# Shaping a nanobody against a bacterial response regulator

The target is a two-component system response regulator from Gammaproteobacteria, possibly a single domain of it: MSDDKSNYSRSGSIKNILIADDSNTERTHLKKILESAGYVVTEAPSGSKAFELAKSNMPDLILLDIIMDDGDGYQTCRKLKRAPETSDIPVIMVSSKQNDVDRKWALKLGALDYIVKPYNDEDLIQRLSEV

The starting binder is a 120-residue nanobody: DVQLVESGGGLVQPGGSLRLSCAASGDVSSIDSMGWYRQAPGKQRELVATIMRDGDTLYADSVKGRFTISRDNAKNTVYLQMNSLRPEDTAVYYCNALTEGPYYLGDEYWGQGTLVTVSS

Predicted starting complex, target first:
């Protein structure tokens, strides 16, 4: 069955990124970083809006903050990975939580990777180029 | 649609033990995972332990080997056995549940919390 292109997901084909963070400051900072690297960015201020936009816009990648006011990003990640229409979109968690259990929980819920804030802008872009 | 009620908190000496209970009611068949979080004064709420529907568990490193999460499916109750308690474990402990719903529209539920005080 294996799709060889899906097995080589490290291509530079990502163009459209959805970012979900309820902090206007952090979301704006991340948007600027991504846009200056050439990505097209869709913003969600909440997990529920992120889920709606993921379904309607079908981004190539989702960057999702764990700490959001309408619930933990863990639940949003879980919904995205369980819904057939969004389950193939890679999700990377971006969070100030540094505990190993938070990383393990995110991965168990289906996240591709886990990035701890604060991040170095260049390191972030490098990691996204390797997706 | 899901209510969570914690119990078992209290005052205990360092080195002591407590067992927390979280009884779920309402639409309990929709619950996919349950867990415990804690929040000490002035700190962010932190994940302590989780148990999935299939029995898989995860623990924070700070509690691994001292705390055990378990579930009684007949009673829809999750337990946190806390041994070798330290003053650093002092916090309000919250029960959490993640549910499944139609069209993948599950929700997250929290209990009211139960206070654990480890007095040195």

The site is mostly helical. One stretch of the target presents Tyr74, Gln75, Arg78, Lys79 and Arg82, and another presents Val101, Lys104, Trp105, Lys108 and Leu109. The nanobody meets the first mainly with CDR3, and the second with CDR2 and nearby framework residues.

Every structure here is computed, and every verdict on binding comes from rating those predicted interfaces rather than from measurement. Each candidate carries mutations in the template, the best nanobody so far, and is compared with it. Numbering is sequential along each chain, with no antibody scheme applied.

## Around the target's Trp105, Lys108 and Arg78

The binder's Ser33, in CDR1, only grazes target Trp105, so what does p.Ser33Arg do? The modelled interaction gets much weaker, and the candidate finds no reliable binding position. A long, positive side chain probably fits poorly on a surface already rich in arginine and lysine.

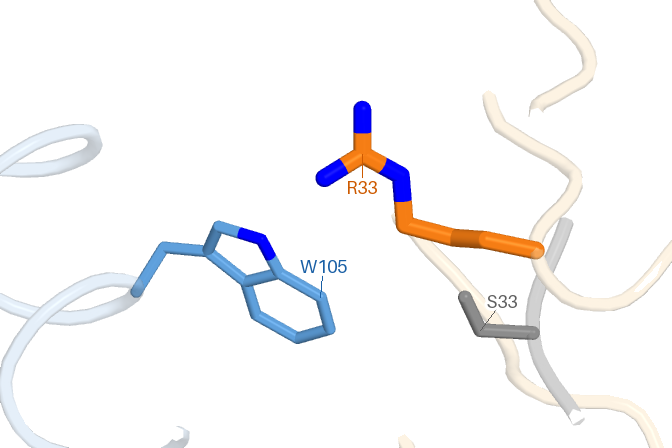
The p.Ser33Arg mutation near target Trp105, with the old side chain in gray, the new one in orange and target residues in blue. These views use one predicted model apiece and draw its polar contacts as dashes; the text goes by what most predictions agree on, which may be fewer bonds.

In CDR2, Asp56 forms a salt bridge with target Lys108, while Leu58 lies against target Lys104, Trp105 and Lys108. How does p.Asp56Ala fare together with p.Leu58Phe? This candidate scores far below the template, and its placement is uncertain. Alanine cannot pair with a charge and phenylalanine may crowd its neighbours, but the two effects cannot be separated.

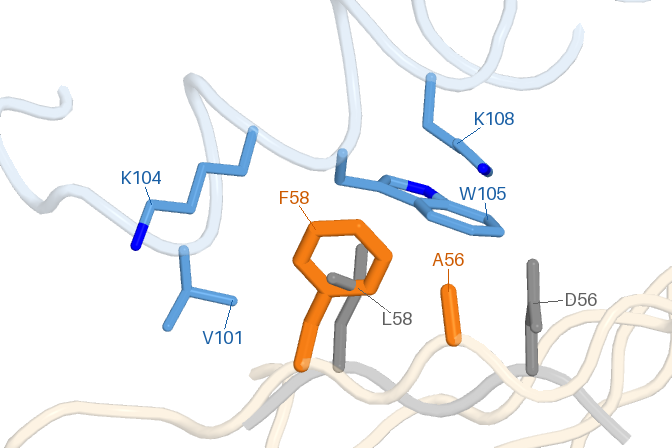
The p.Asp56Ala and p.Leu58Phe mutations with target Val101, Lys104, Trp105 and Lys108.

In CDR3, Thr99 and Gly106 make backbone hydrogen bonds to target Arg78 and Gln75, respectively. What follows from p.Thr99Glu with p.Gly106Tyr? The pair is predicted to weaken binding sharply, leaving no dependable arrangement to inspect. Backbone bonds depend on loop shape, which either larger residue could disturb.

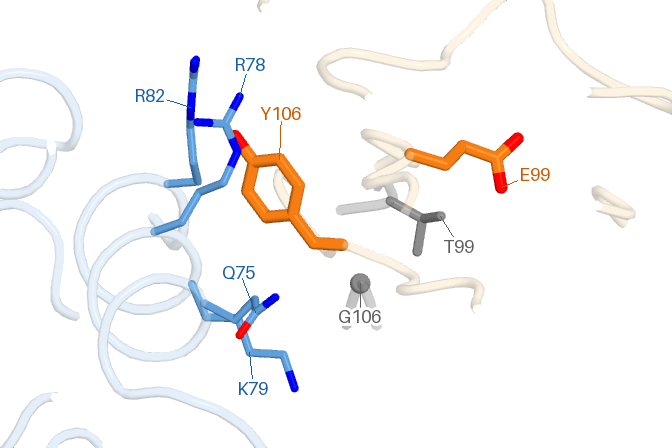
The p.Thr99Glu and p.Gly106Tyr mutations with target Gln75, Arg78, Lys79 and Arg82.

Leu98, also in CDR3, rests against target Gln75 and Arg78. How does the interface respond to p.Leu98Asn? The mutation is predicted to destabilize the complex, and the nanobody's position becomes unclear. Asparagine is close to leucine in size but polar, which suggests that this spot prefers a nonpolar surface.

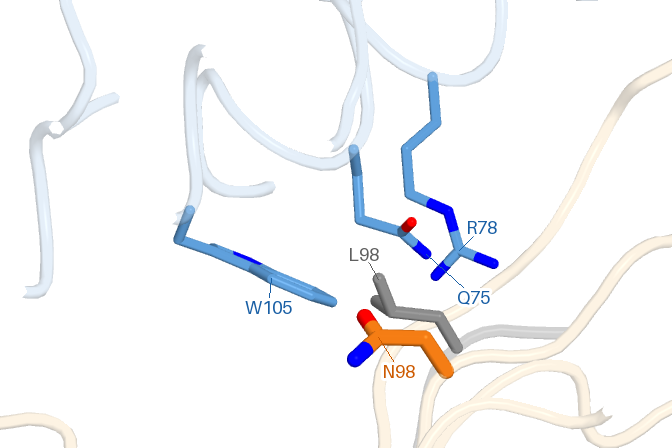
The p.Leu98Asn mutation with target Gln75, Arg78 and Trp105.

## The binder's Asp56 and Asp107

Asp56 both leans on target Lys108 and pairs with its charge, so what happens with p.Asp56Phe alone? The candidate is expected to be a weaker binder, with no well-defined docking. A ring could cover the lysine's carbon chain but cannot form a salt bridge, and the missing charge is the likely cost.

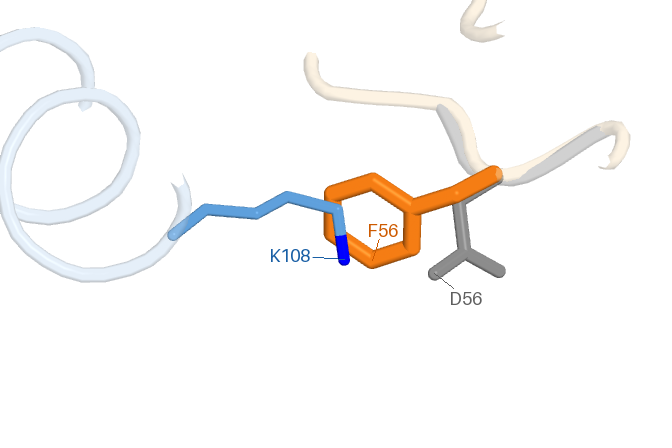
The p.Asp56Phe variant laid onto the template's pose, with target Lys108.

Asp107 in CDR3 makes only glancing contact with target Gln75. What comes of p.Asp107Ser? Predicted binding is about the same, and the template stays. Serine brushes Gln75 just as lightly, so the acid seems to contribute little in this setting.

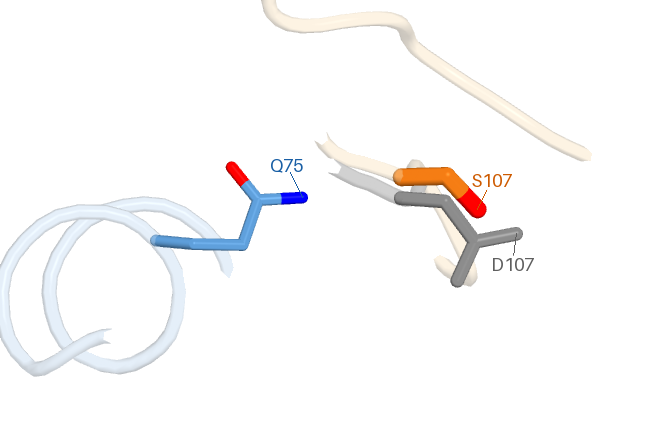
The p.Asp107Ser mutation beside target Gln75.

And what if p.Asp56Glu lengthens the side chain that pairs with target Lys108? The candidate scores level with the template and is not carried forward. Glutamate keeps the salt bridge, though it loses the close packing. Taken with the alanine and phenylalanine candidates, this suggests that charge matters more here than exact length.

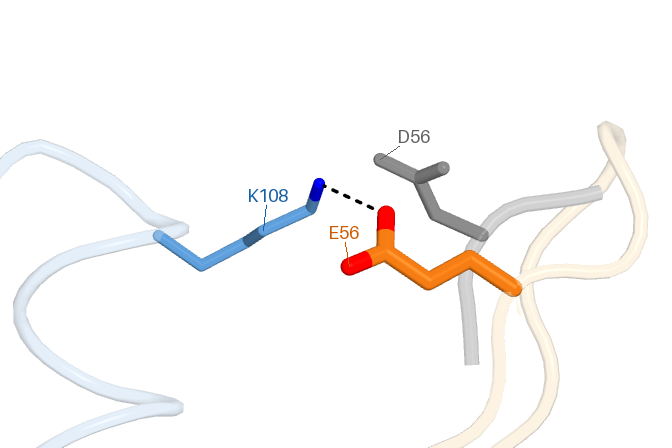
The p.Asp56Glu mutation beside target Lys108.

## The CDR loops along both helical stretches

Thr50 in CDR2 sits against target Trp105, and Glu100 in CDR3 forms a salt bridge with target Arg82. Where does p.Thr50Trp with p.Glu100Asp lead? The modelled interaction gets weaker, and no trustworthy complex emerges. Tryptophan may be too bulky for threonine's space, although the shortened acid could also contribute.

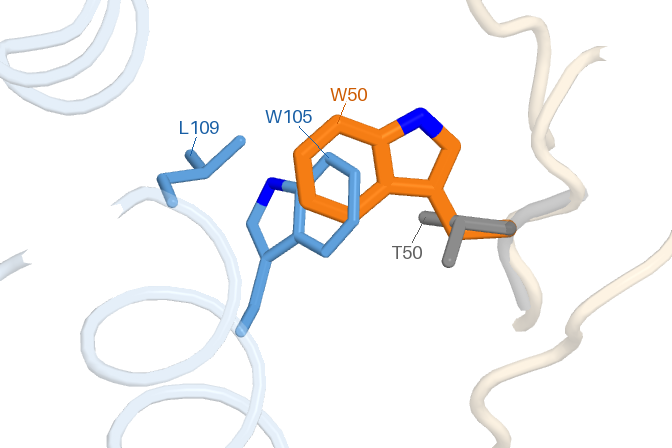
The p.Thr50Trp mutation laid onto the template's pose, with target Trp105 and Leu109.

Thr99 bonds through its backbone to target Arg78, while the binder's Tyr104 lies across target Arg82, Ala83 and Pro84. What is the effect of p.Thr99Pro with p.Tyr104Trp? Together they are predicted to weaken binding, and the docking is unresolved. Proline restricts the backbone and lacks an amide hydrogen, while tryptophan needs more room, so either could unsettle CDR3.

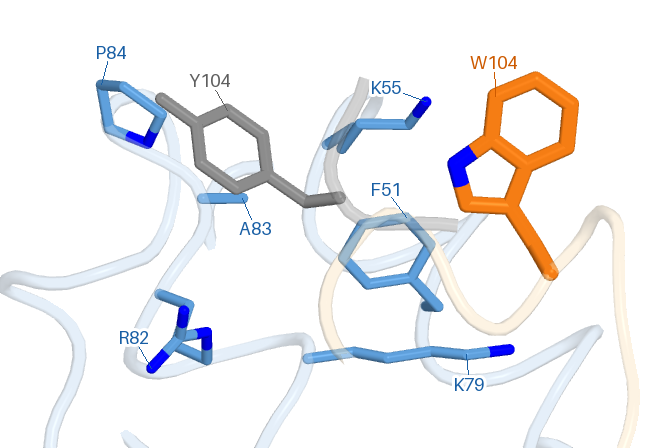
The p.Tyr104Trp mutation laid onto the template's pose, with target Phe51, Lys79, Arg82, Ala83 and Pro84.

How does p.Ser33Asp, at the light contact with target Trp105, combine with p.Thr99Gln, at the backbone bond to target Arg78? The candidate scores below the template, again without a settled position. No contacts are available to explain why. Every Thr99 replacement has come with a second mutation, so the threonine's own importance remains unproven.

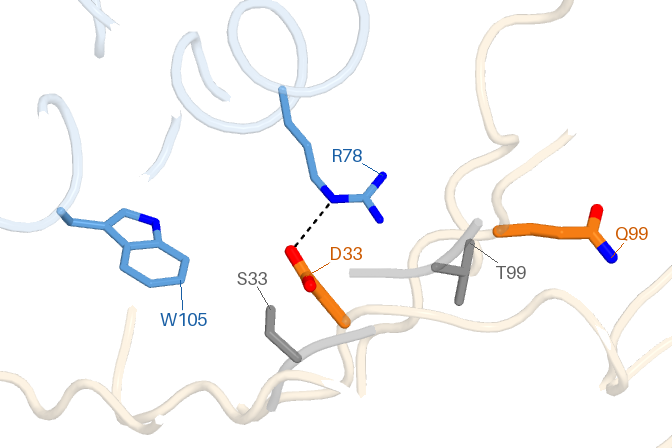
The p.Ser33Asp and p.Thr99Gln mutations with target Arg78 and Trp105.

Met52 in CDR2 lies against target Trp105 and Lys108. What does p.Met52Asp bring? It is predicted to strengthen binding, and this candidate becomes the template. Asp52 gives up the tryptophan contact but stays against Lys108 and adds a salt bridge to it. Elsewhere, the binder's Leu105 now reaches target Phe51. Pairing with the lysine's charge seems to be worth more than methionine's nonpolar contact.

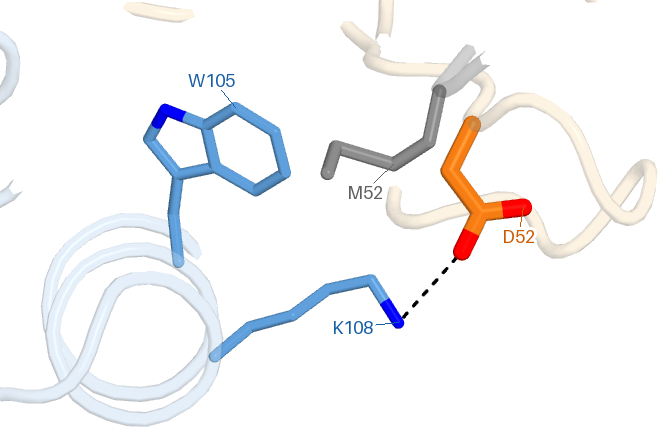
The p.Met52Asp mutation with target Trp105 and Lys108.

Tyr103 in CDR3 has no lasting contact with the target, so how does p.Tyr103Asp play out? The modelled interaction gets stronger, and the mutation joins Asp52 in the template. Asp103 makes no steady contact either, while target Ala83 trades the binder's Tyr104 for its Leu105. These contacts do not explain the gain. A shift in the loop, or longer-range attraction to the positive site, might.

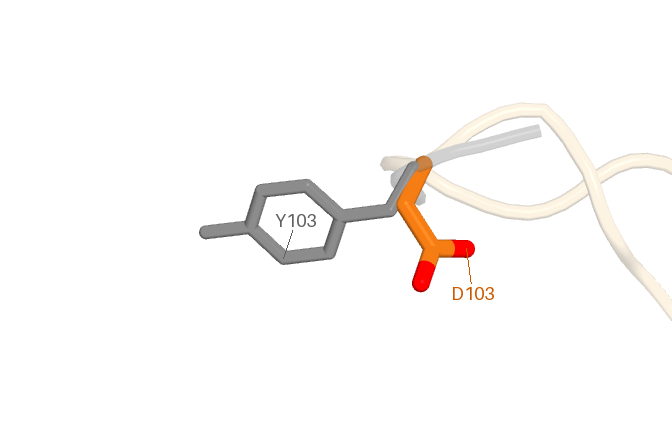
The p.Tyr103Asp mutation, with no target residue close enough to be drawn.

## Facing the target's Gln75, Arg78 and Arg82

In this template, Leu98 touches target Arg78 and Trp105. What does p.Leu98Ser make of that position? The candidate is expected to be a far weaker binder, and it cannot be placed with confidence. Like asparagine, serine is polar, and it is smaller still, so it probably leaves a nonpolar space unfilled.

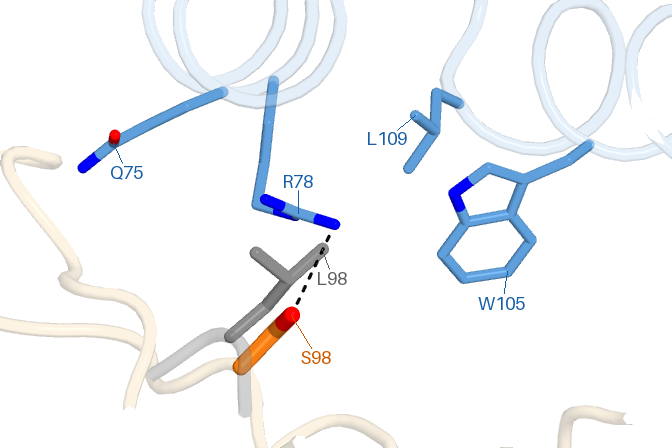
The p.Leu98Ser mutation with target Gln75, Arg78, Trp105 and Leu109.

With Leu98 against the same residues and Glu100 paired with target Arg82, what about p.Leu98Met plus p.Glu100Asp? The pair is predicted to stabilize the complex, and both enter the template. Met98 lies against target Tyr74, Gln75 and Arg78, and the binder's Asp100 forms salt bridges with both Arg78 and Arg82. Meanwhile, the binder's Asp56 recovers a lapsed bridge to target Lys108, and its Asp32 loses one to target Arg82. Either mutation could account for the gain. Since Asp100 is tolerated here, Trp50 becomes the likelier culprit in their earlier pairing.

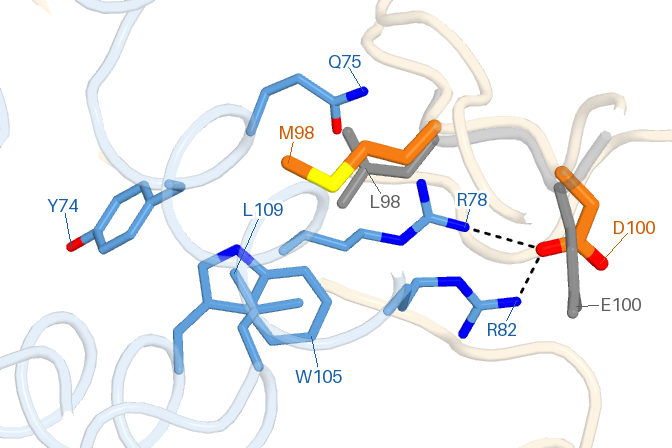
The p.Leu98Met and p.Glu100Asp mutations with target Tyr74, Gln75, Arg78, Arg82 and Trp105.

Asp32 in CDR1 rests on target Arg78 and pairs with its charge, and the binder's Tyr104 covers target Arg82, Ala83 and Pro84. What results from p.Asp32Ser with p.Tyr104Phe? The modelled interaction is essentially unchanged, so neither is kept. Ser32 hydrogen-bonds to Arg78, and Phe104 makes a backbone hydrogen bond to Arg82 in place of the earlier packing. The new bonds may roughly offset what is lost.

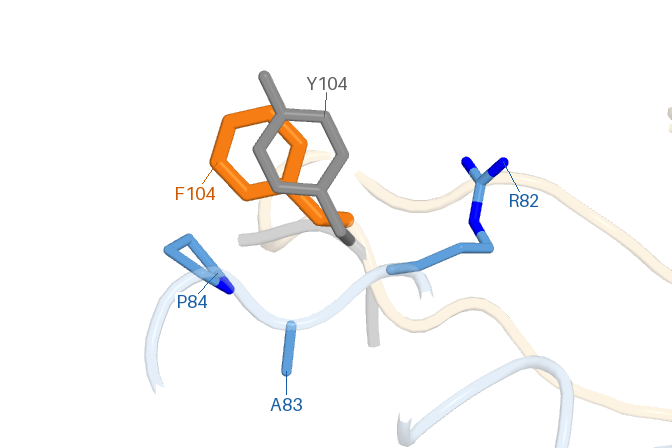
The p.Tyr104Phe mutation with target Arg82, Ala83 and Pro84.

Met98 contacts target Tyr74, Gln75 and Arg78, while Gly106 now just skims target Gln75 and Lys79. How do p.Met98Phe and p.Gly106Glu turn out? The candidate scores above the template and replaces it. Phe98 keeps methionine's partners and extends to target Trp105 and Leu109, spanning both helical stretches. Glu106 has no steady partner. The binder's Asp100 exchanges its salt bridge to target Arg82 for a backbone hydrogen bond, its Gly101 makes another to that arginine, and its Asp107 hydrogen-bonds to target Gln75. Fuller packing by the ring is an appealing explanation, but Glu106 may also reshape the loop or add attraction.

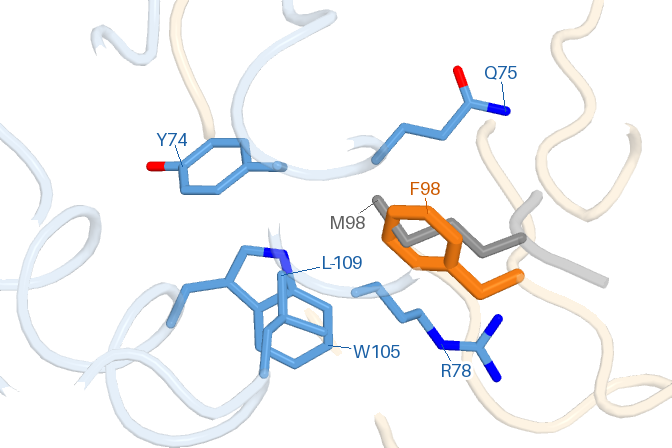
The p.Met98Phe mutation with target Tyr74, Gln75, Arg78, Trp105 and Leu109.

## The whole interface

That candidate is the best overall. It carries p.Met52Asp, p.Leu98Phe, p.Glu100Asp, p.Tyr103Asp and p.Gly106Glu, has a confidently modelled interface, and is expected to be a much stronger binder than the starting nanobody.

Its sequence is: DVQLVESGGGLVQPGGSLRLSCAASGDVSSIDSMGWYRQAPGKQRELVATIDRDGDTLYADSVKGRFTISRDNAKNTVYLQMNSLRPEDTAVYYCNAFTDGPDYLEDEYWGQGTLVTVSS

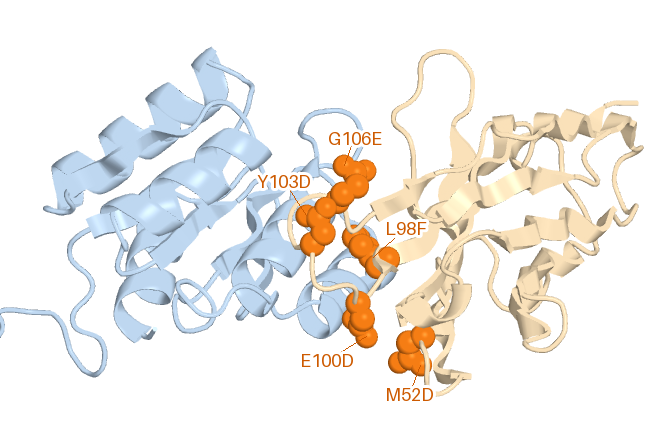
The final complex, with the target in pale blue, the binder in pale orange and the side chains that differ from the start as orange spheres.

What does this target want from a binder? The predictions favor a large nonpolar side chain at binder position 98, where phenylalanine reaches from target Tyr74 and Arg78 across to Trp105 and Leu109. They also favor acids facing the target's positive residues: binder Asp52 and either Asp or Glu at 56 for Lys108. In the final model, binder Asp32 pairs with target Arg78, though serine appears tolerable there. Binder Asp107, dispensable early on, now pairs with target Arg78 and Arg82.

The rest of the interface relies on shape. The binder's Ser33, Leu47, Thr50 and Leu58 surround target Trp105, its backbone from 99 to 101 bonds to target Arg78 and Arg82, and its Tyr104 and Leu105 rest on target Pro84 and Phe51, respectively.

The predictions argue against small polar residues at binder position 98, arginine at 33 and loss of the acid at 56. Extra bulk at 50, 58 or 104 and replacement of Thr99 also call for caution, although those changes appear only in paired mutations.